Student: The target is a DUF192 domain-containing protein from Betaproteobacteria.

Target sequence: MRNSSVLRGLFVAALVWASPAVPACAQELKTVELGIAGHRLVAEVAATQATRTTGLMNRFSLKPDHGMLFVFPEEQPMAFWMHNTYVPLSIAFIAADGHILNIEDMAPLTESTHPSRGQALYALEMKKGWFAERGISAGAQIEGIDKAPKARE

Starting nanobody sequence: EVQLLESGGGEVQPGGSLRLSCAASGFTVSDYHMSWYRQAPGKQREWVSVIFIDGSTLYAESVKGRFTISRDNAKNTLYLQMSSLRAEDTAVYYCVRIARGIRYLTRDTADYWGQGTLVTVKP

A model of the two together, with the target as the first chain:
Amino acid sequence: MRNSSVLRGLFVAALVWASPAVPACAQELKTVELGIAGHRLVAEVAATQATRTTGLMNRFSLKPDHGMLFVFPEEQPMAFWMHNTYVPLSIAFIAADGHILNIEDMAPLTESTHPSRGQALYALEMKKGWFAERGISAGAQIEGIDKAPKARE
Amino acid sequence: EVQLLESGGGEVQPGGSLRLSCAASGFTVSDYHMSWYRQAPGKQREWVSVIFIDGSTLYAESVKGRFTISRDNAKNTLYLQMSSLRAEDTAVYYCVRIARGIRYLTRDTADYWGQGTLVTVKP
């Protein structure tokens, strides 16, 4: 008489790790770590006309201590506005020697303009209030900015 | 299709005044940020002034208090009133339309340029 212990065959599902590949993830910007008055941040670097034009448009959040550094080919007066930009931002305009010229707060989805006070080579966008909460103002020196990729085209 | 036609340039004594005009066609001036740029001999183009869609204005530090940008929407025309002119203001002045899809103004953000009008301030 046979023992009727039914060994249930394990269906070993083939490891189908066909991840739904995220198409078109190749466009990440390089980053740079910056220091200002003892505070650290990580900035995506927008150093081409295409990446500067996109900026932080259509972003809905930023990580804490994350922002974007715009790098221009030469010092010049500039102005920014918040076209298609949903995250409330503060912008620091930065001279070629790495000091902050001025800081402006910018409301989402506005066409109001925010000018540099003098000739800037860089603009750093952080979440609104990031500079003020840390006591950072005009004249502050940015550490590490010389390590950012240089502007192209 | 899009055209920007500057006029009103010429020779002027130091301390004098000129009014530049830019007749626009193929678009409505009030639908765009509009700007005046200049290029002095041997120098790079630089923006001088901008009037934004909302009617607010911005000036380069070198001209603030001396130049006034304005527009007449009925005439579809942009103006630059220049006063207290200096030799350093000698340049070709360009009427410029700013592309709508961008977030910043620099020397390189214009999508359309006029032909330019020469302003000469005698030494």

Tutor: All structures and binding outcomes here are predictions from a modelled interface, not measurements.

Student: Numbering each chain sequentially, with no antibody scheme, what does L105W in the binder's CDR3 do?

Tutor: It is predicted to bind far better and becomes the current lead. Leu105 rests against the target's Trp81 and forms a backbone hydrogen bond with Ala79. Trp105 keeps both contacts and also reaches the target's Pro77 and Met78. Its broad indole ring probably covers a nonpolar patch that leucine cannot span.

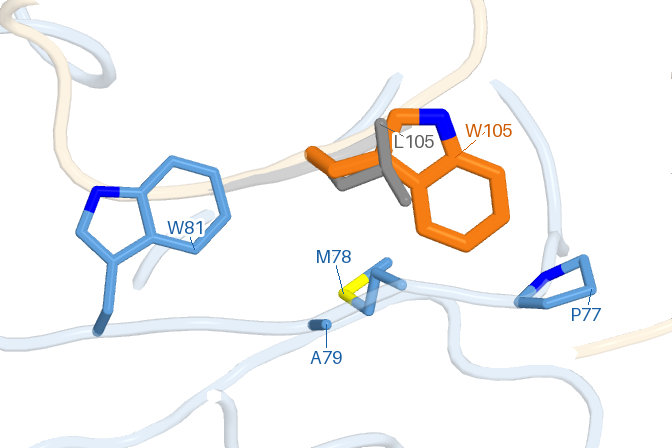
L105W beside target Pro77, Met78, Ala79 and Trp81, with the old side chain gray, the new one orange and target residues blue. In every panel, a dashed line is a polar contact in that particular model; some don't hold up in repeat predictions, and the text doesn't count them.

Student: What about A99D with G101L, also in CDR3?

Tutor: The pair is predicted to boost binding, and both mutations are carried forward. Ala99 had no stable contact, and Asp99 only grazes the target's Trp81. Leu101, like the glycine, just brushes target Met57 and His83. Nearby, the binder's Arg100 and Arg107 gain hydrogen bonds to target Trp81 and Gln76, respectively. The loop may be settling differently, but neither mutation can be credited alone.

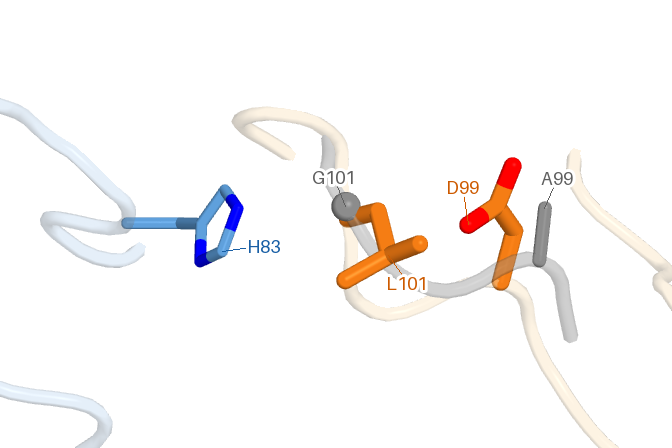
G101L and A99D, with target His83.

Student: How does R103T in the same loop fare?

Tutor: This variant is predicted to bind worse, so the current lead stands. Arg103 forms a salt bridge with the target's Glu125 and hydrogen bonds to Thr85 and the Trp81 backbone. Threonine keeps the main-chain pairing with Trp81 and touches Met57 and His83, but loses those side-chain bonds. It likely lacks both the reach and the charge for this site.

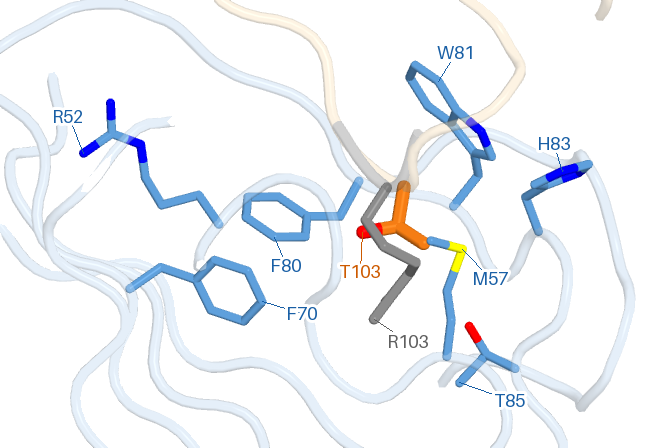
R103T among target Met57, Trp81, His83 and Thr85.

Student: And W105F?

Tutor: It is predicted to diminish binding sharply, and Trp105 stays. Phenylalanine still meets the target's Ala79 and Trp81 but gives up Pro77 and Met78. Being aromatic is apparently not enough without the second ring.

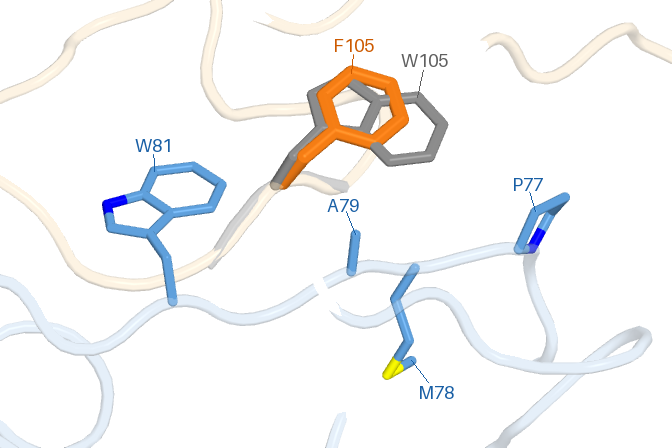
W105F beside target Pro77, Met78, Ala79 and Trp81.

Student: What happens when R103M is combined with R107Y in CDR3?

Tutor: The combination is predicted to bind worse and is dropped. Met103 lies along the target's Thr53, Thr54, Gly55 and Met57, but loses the bonds to Thr85 and Glu125. Tyr107 leans on target Glu74, Gln76 and Pro77, without arginine's salt bridge to Glu74. The added packing seems not to repay the lost polar bonds, though each mutation's share is unknown.

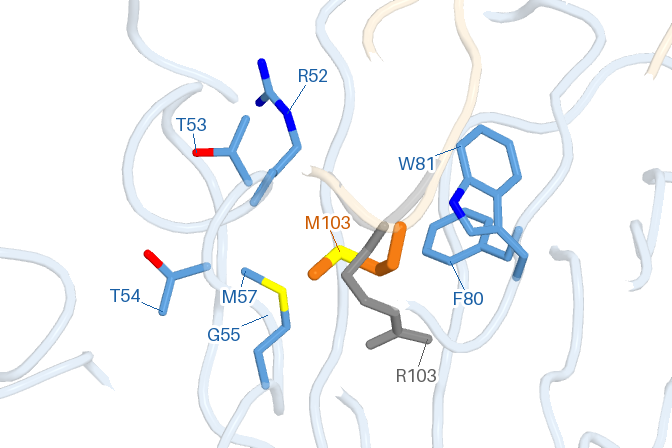
R103M near target Thr53, Thr54, Gly55 and Met57.

Student: What does the CDR3 mutation T106H do?

Tutor: Predicted binding is about the same, so Thr106 remains. Both side chains sit against the target's Phe72, Gln76 and Met78. Histidine adds a hydrogen bond to the target's Glu74 backbone, and binder Asp108 gains a salt bridge to target Arg52. However, binder Asp54 loses its hydrogen bonds to target Thr113, so gains and losses may cancel.

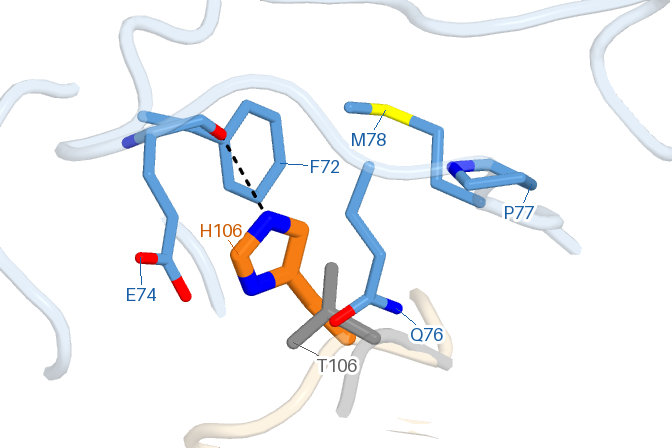
T106H with target Phe72, Glu74, Gln76 and Met78.

Student: What if W105L puts leucine into the current lead?

Tutor: That variant is predicted to bind far worse and is set aside. Leucine holds on to the target's Ala79 and Trp81, while the contacts with Pro77 and Met78 disappear. Tryptophan's predicted advantage thus persists with Asp99 and Leu101 in the loop.

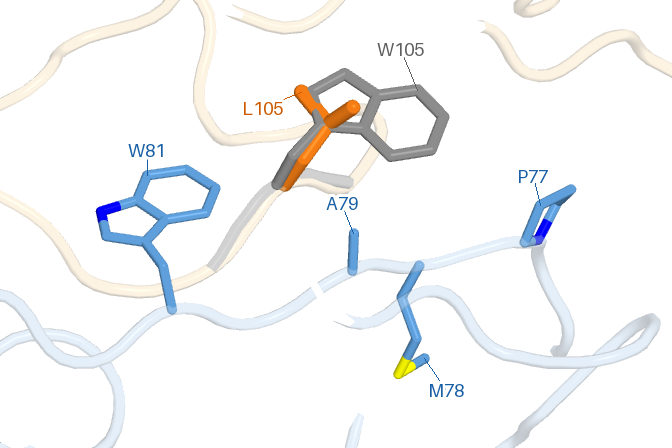
W105L beside target Pro77, Met78, Ala79 and Trp81.

Student: How about S56L, in CDR2?

Tutor: It is predicted to boost binding and joins the current lead. Ser56 forms a hydrogen bond with the target's Thr113, whereas Leu56 nestles against Pro115. A hydrogen bond can be worth little when water offers a substitute, so covering the nonpolar proline ring is plausibly the better trade.

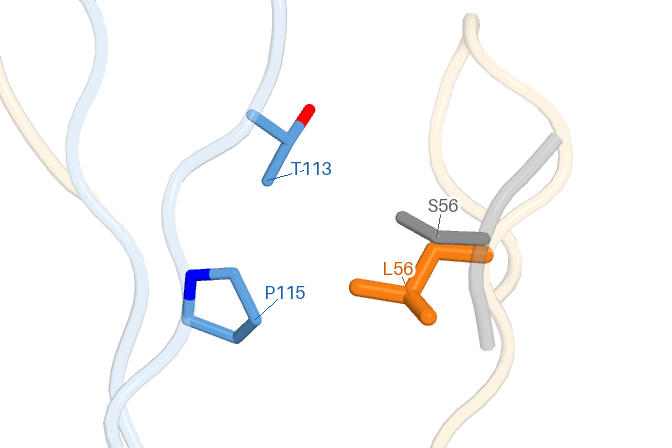
S56L near target Thr113 and Pro115.

Student: What comes of R103N together with R107G?

Tutor: Together they are predicted to diminish binding, and neither is kept. The backbone hydrogen bonds to the target's Trp81 and Gln76 survive, but the salt bridges to Glu125 and Glu74 are gone, as is the bond to Thr85. Asparagine is polar, yet probably too short to stand in for Arg103. Removing the side chain at 107 may also contribute.

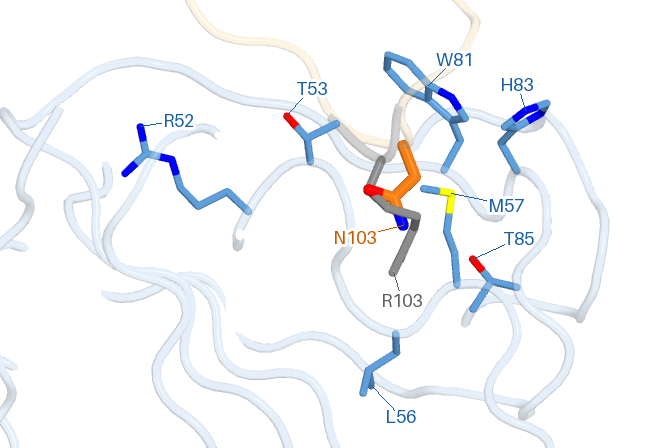
R103N among target Met57, Trp81, His83 and Thr85.

Student: And D99K with W105L?

Tutor: This variant is predicted to bind far worse, leaving the current lead in place. Binder position 99 merely swaps a faint contact with target Trp81 for one with Gln49. Leu105 again misses the target's Pro77 and Met78. Since W105L alone brings a large predicted loss, this says little about the charge reversal.

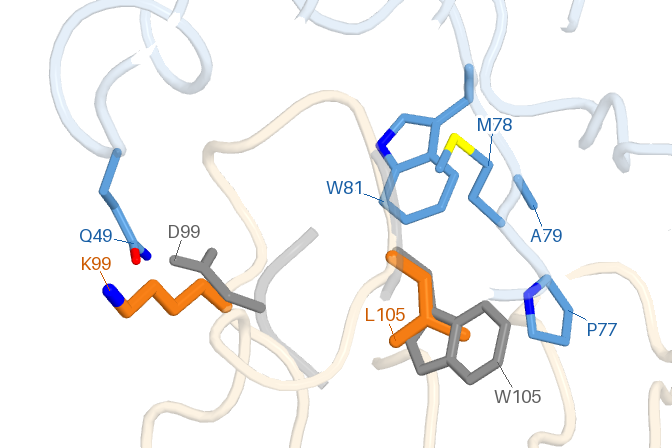
W105L and D99K with target Gln49, Pro77, Met78 and Trp81.

Student: What does D31S do in CDR1?

Tutor: It is predicted to leave binding essentially unchanged and is not adopted. Neither aspartate nor serine makes lasting contact with the target. The binder's Arg103 picks up a backbone hydrogen bond to target Thr53, with no evident benefit.

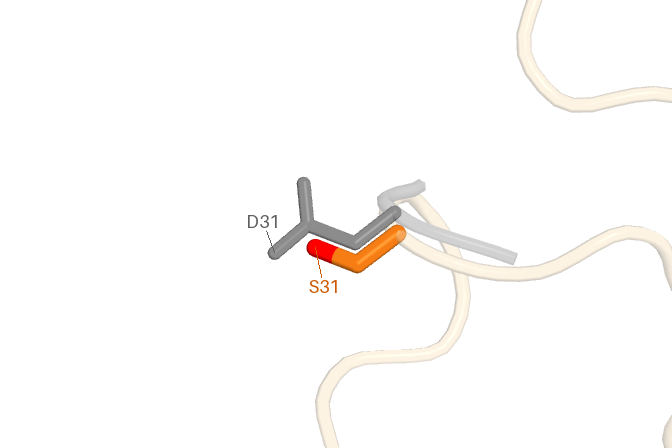
D31S, with no target residue close enough to be drawn.

Student: How does D54Q in CDR2 fare alongside R103Y?

Tutor: The pair is predicted to diminish binding greatly and is discarded. Gln54 keeps one hydrogen bond to the target's Thr113 but loses the one to its backbone. Tyr103 touches a wide stretch of the target, including Leu56, Phe70 and Phe80, and has a hydrogen bond to Glu125 in place of the salt bridge. A bulky neutral ring may suit this site poorly despite all that contact, although D54Q could share the blame.

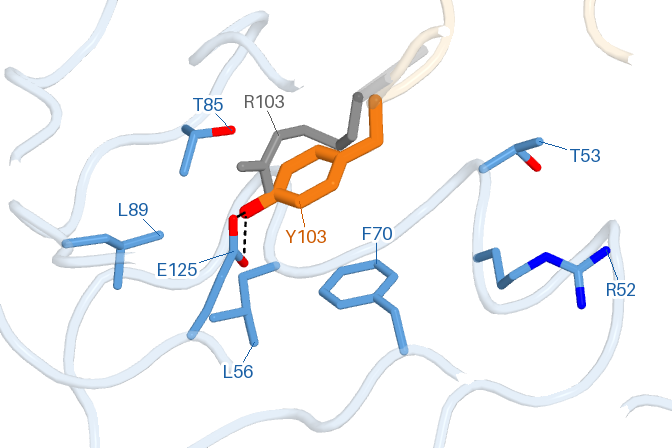
R103Y among target Thr53, Leu56, Phe70, Thr85 and Glu125.

Student: What about F52V in CDR2?

Tutor: Valine is predicted to bind far worse, so Phe52 stays. Phenylalanine spans the target's Ala79 and Thr113, while valine reaches only Thr113. The binder's Asp54, Arg100 and Arg107 also lose hydrogen bonds. The ring may fill a space that helps seat both CDR2 and CDR3.

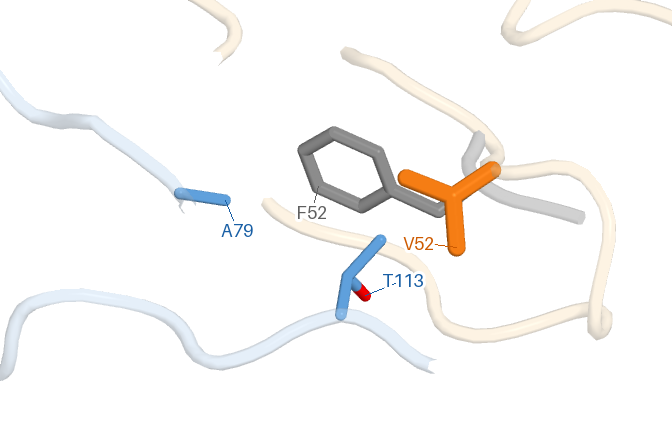
F52V with target Ala79 and Thr113.

Student: And W105Y?

Tutor: It is predicted to diminish binding steeply, and the current lead keeps tryptophan. Tyrosine preserves the contacts with target Ala79 and Trp81 but not Pro77 and Met78, just like phenylalanine and leucine. A hydroxyl appears to be no replacement for the indole's wider face.

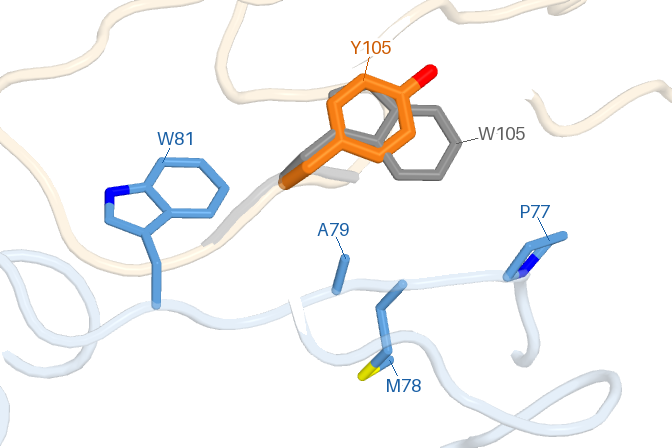
W105Y beside target Pro77, Met78, Ala79 and Trp81.

Student: What happens with D54G and R103P?

Tutor: The variant is predicted to bind worse and goes no further. Gly54 loses all of aspartate's contact with the target's Thr113. Pro103 touches target Thr53 and retains a backbone bond with Trp81, but has none to Thr85 or Glu125. Either loss could account for the result.

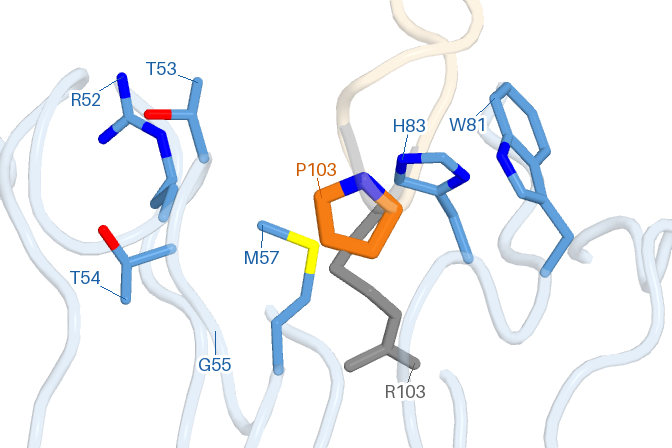
R103P near target Thr53, Met57 and Trp81.

Student: How about Y32N in CDR1 with R107H in CDR3?

Tutor: This pair is predicted to bind better, and the variant becomes the current lead. Binder position 32 has no stable target contact before or after. His107 keeps the hydrogen bonds to the target's Gln76 and now rests against it, while the Glu74 salt bridge is lost. Binder Arg103 also gains a backbone bond to target Thr53. The Glu74 bridge seems dispensable, but the contacts do not settle which mutation helps.

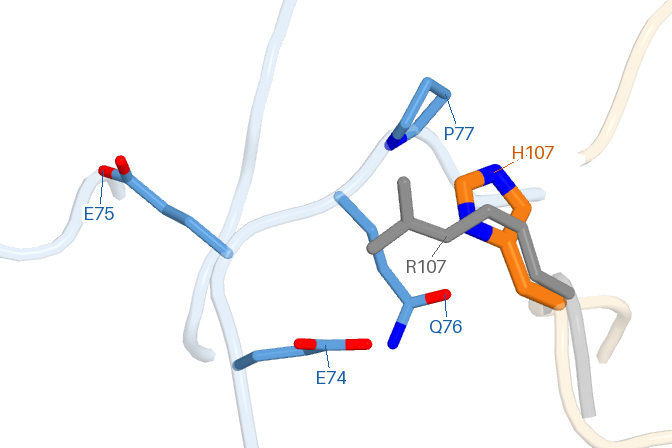
R107H with target Glu74, Glu75, Gln76 and Pro77.

Student: What do L58W in CDR2 and D108H in CDR3 do together?

Tutor: They are predicted to diminish binding greatly, so neither is retained. Leu58 only skims the target's Pro115, whereas Trp58 presses on Pro77, Met78 and Pro115. His108 hydrogen bonds to target Glu74, where aspartate placed a like charge. Both changes look attractive locally, but binder Arg103 and Tyr104 lose contact with target Thr53, and binder Thr106 with target Met78. Perhaps CDR3 is pushed out of position, by either mutation or both.

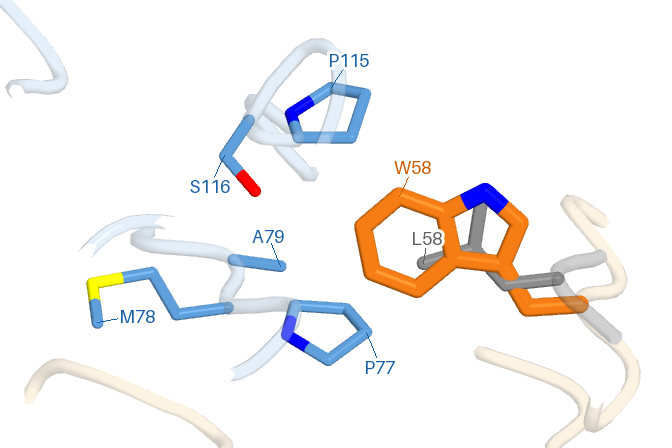
L58W near target Pro77, Met78 and Pro115.

Student: Which design comes out best overall?

Tutor: The one carrying Y32N, S56L, A99D, G101L, L105W and R107H. It is predicted to bind far better than the starting nanobody, and its interface is modelled with confidence.

Final sequence: EVQLLESGGGEVQPGGSLRLSCAASGFTVSDNHMSWYRQAPGKQREWVSVIFIDGLTLYAESVKGRFTISRDNAKNTLYLQMSSLRAEDTAVYYCVRIDRLIRYWTHDTADYWGQGTLVTVKP

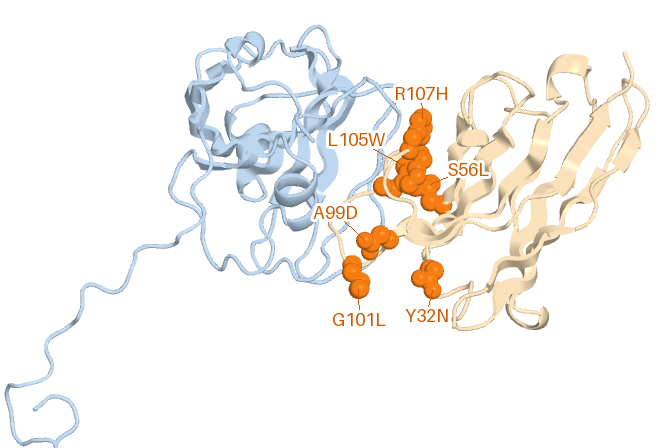
The whole final complex, with the target pale blue, the binder pale orange and the side chains that differ from the start as orange spheres.

Student: So what does this target want from a binder?

Tutor: The predictions favor a CDR3 whose backbone pairs with the target strand at Ala79 and Trp81. On that loop, they favor tryptophan at 105 to cover target Pro77, Met78 and Trp81, and a long, positive arginine at 103 to reach target Thr85 and Glu125. The binder's Tyr104 and Thr106 lie against target Phe72, and histidine at 107 can serve target Gln76.

In CDR2, they favor phenylalanine at 52 across target Ala79 and Thr113, and a nonpolar leucine at 56 on target Pro115. Binder Asp54 hydrogen bonds to Thr113, though no variant isolates its worth.

They argue against smaller side chains at binder positions 105 and 52, against replacing Arg103 with a neutral residue, and against combining L58W with D108H. New contacts seem to help most when the existing CDR3 contacts stay in place.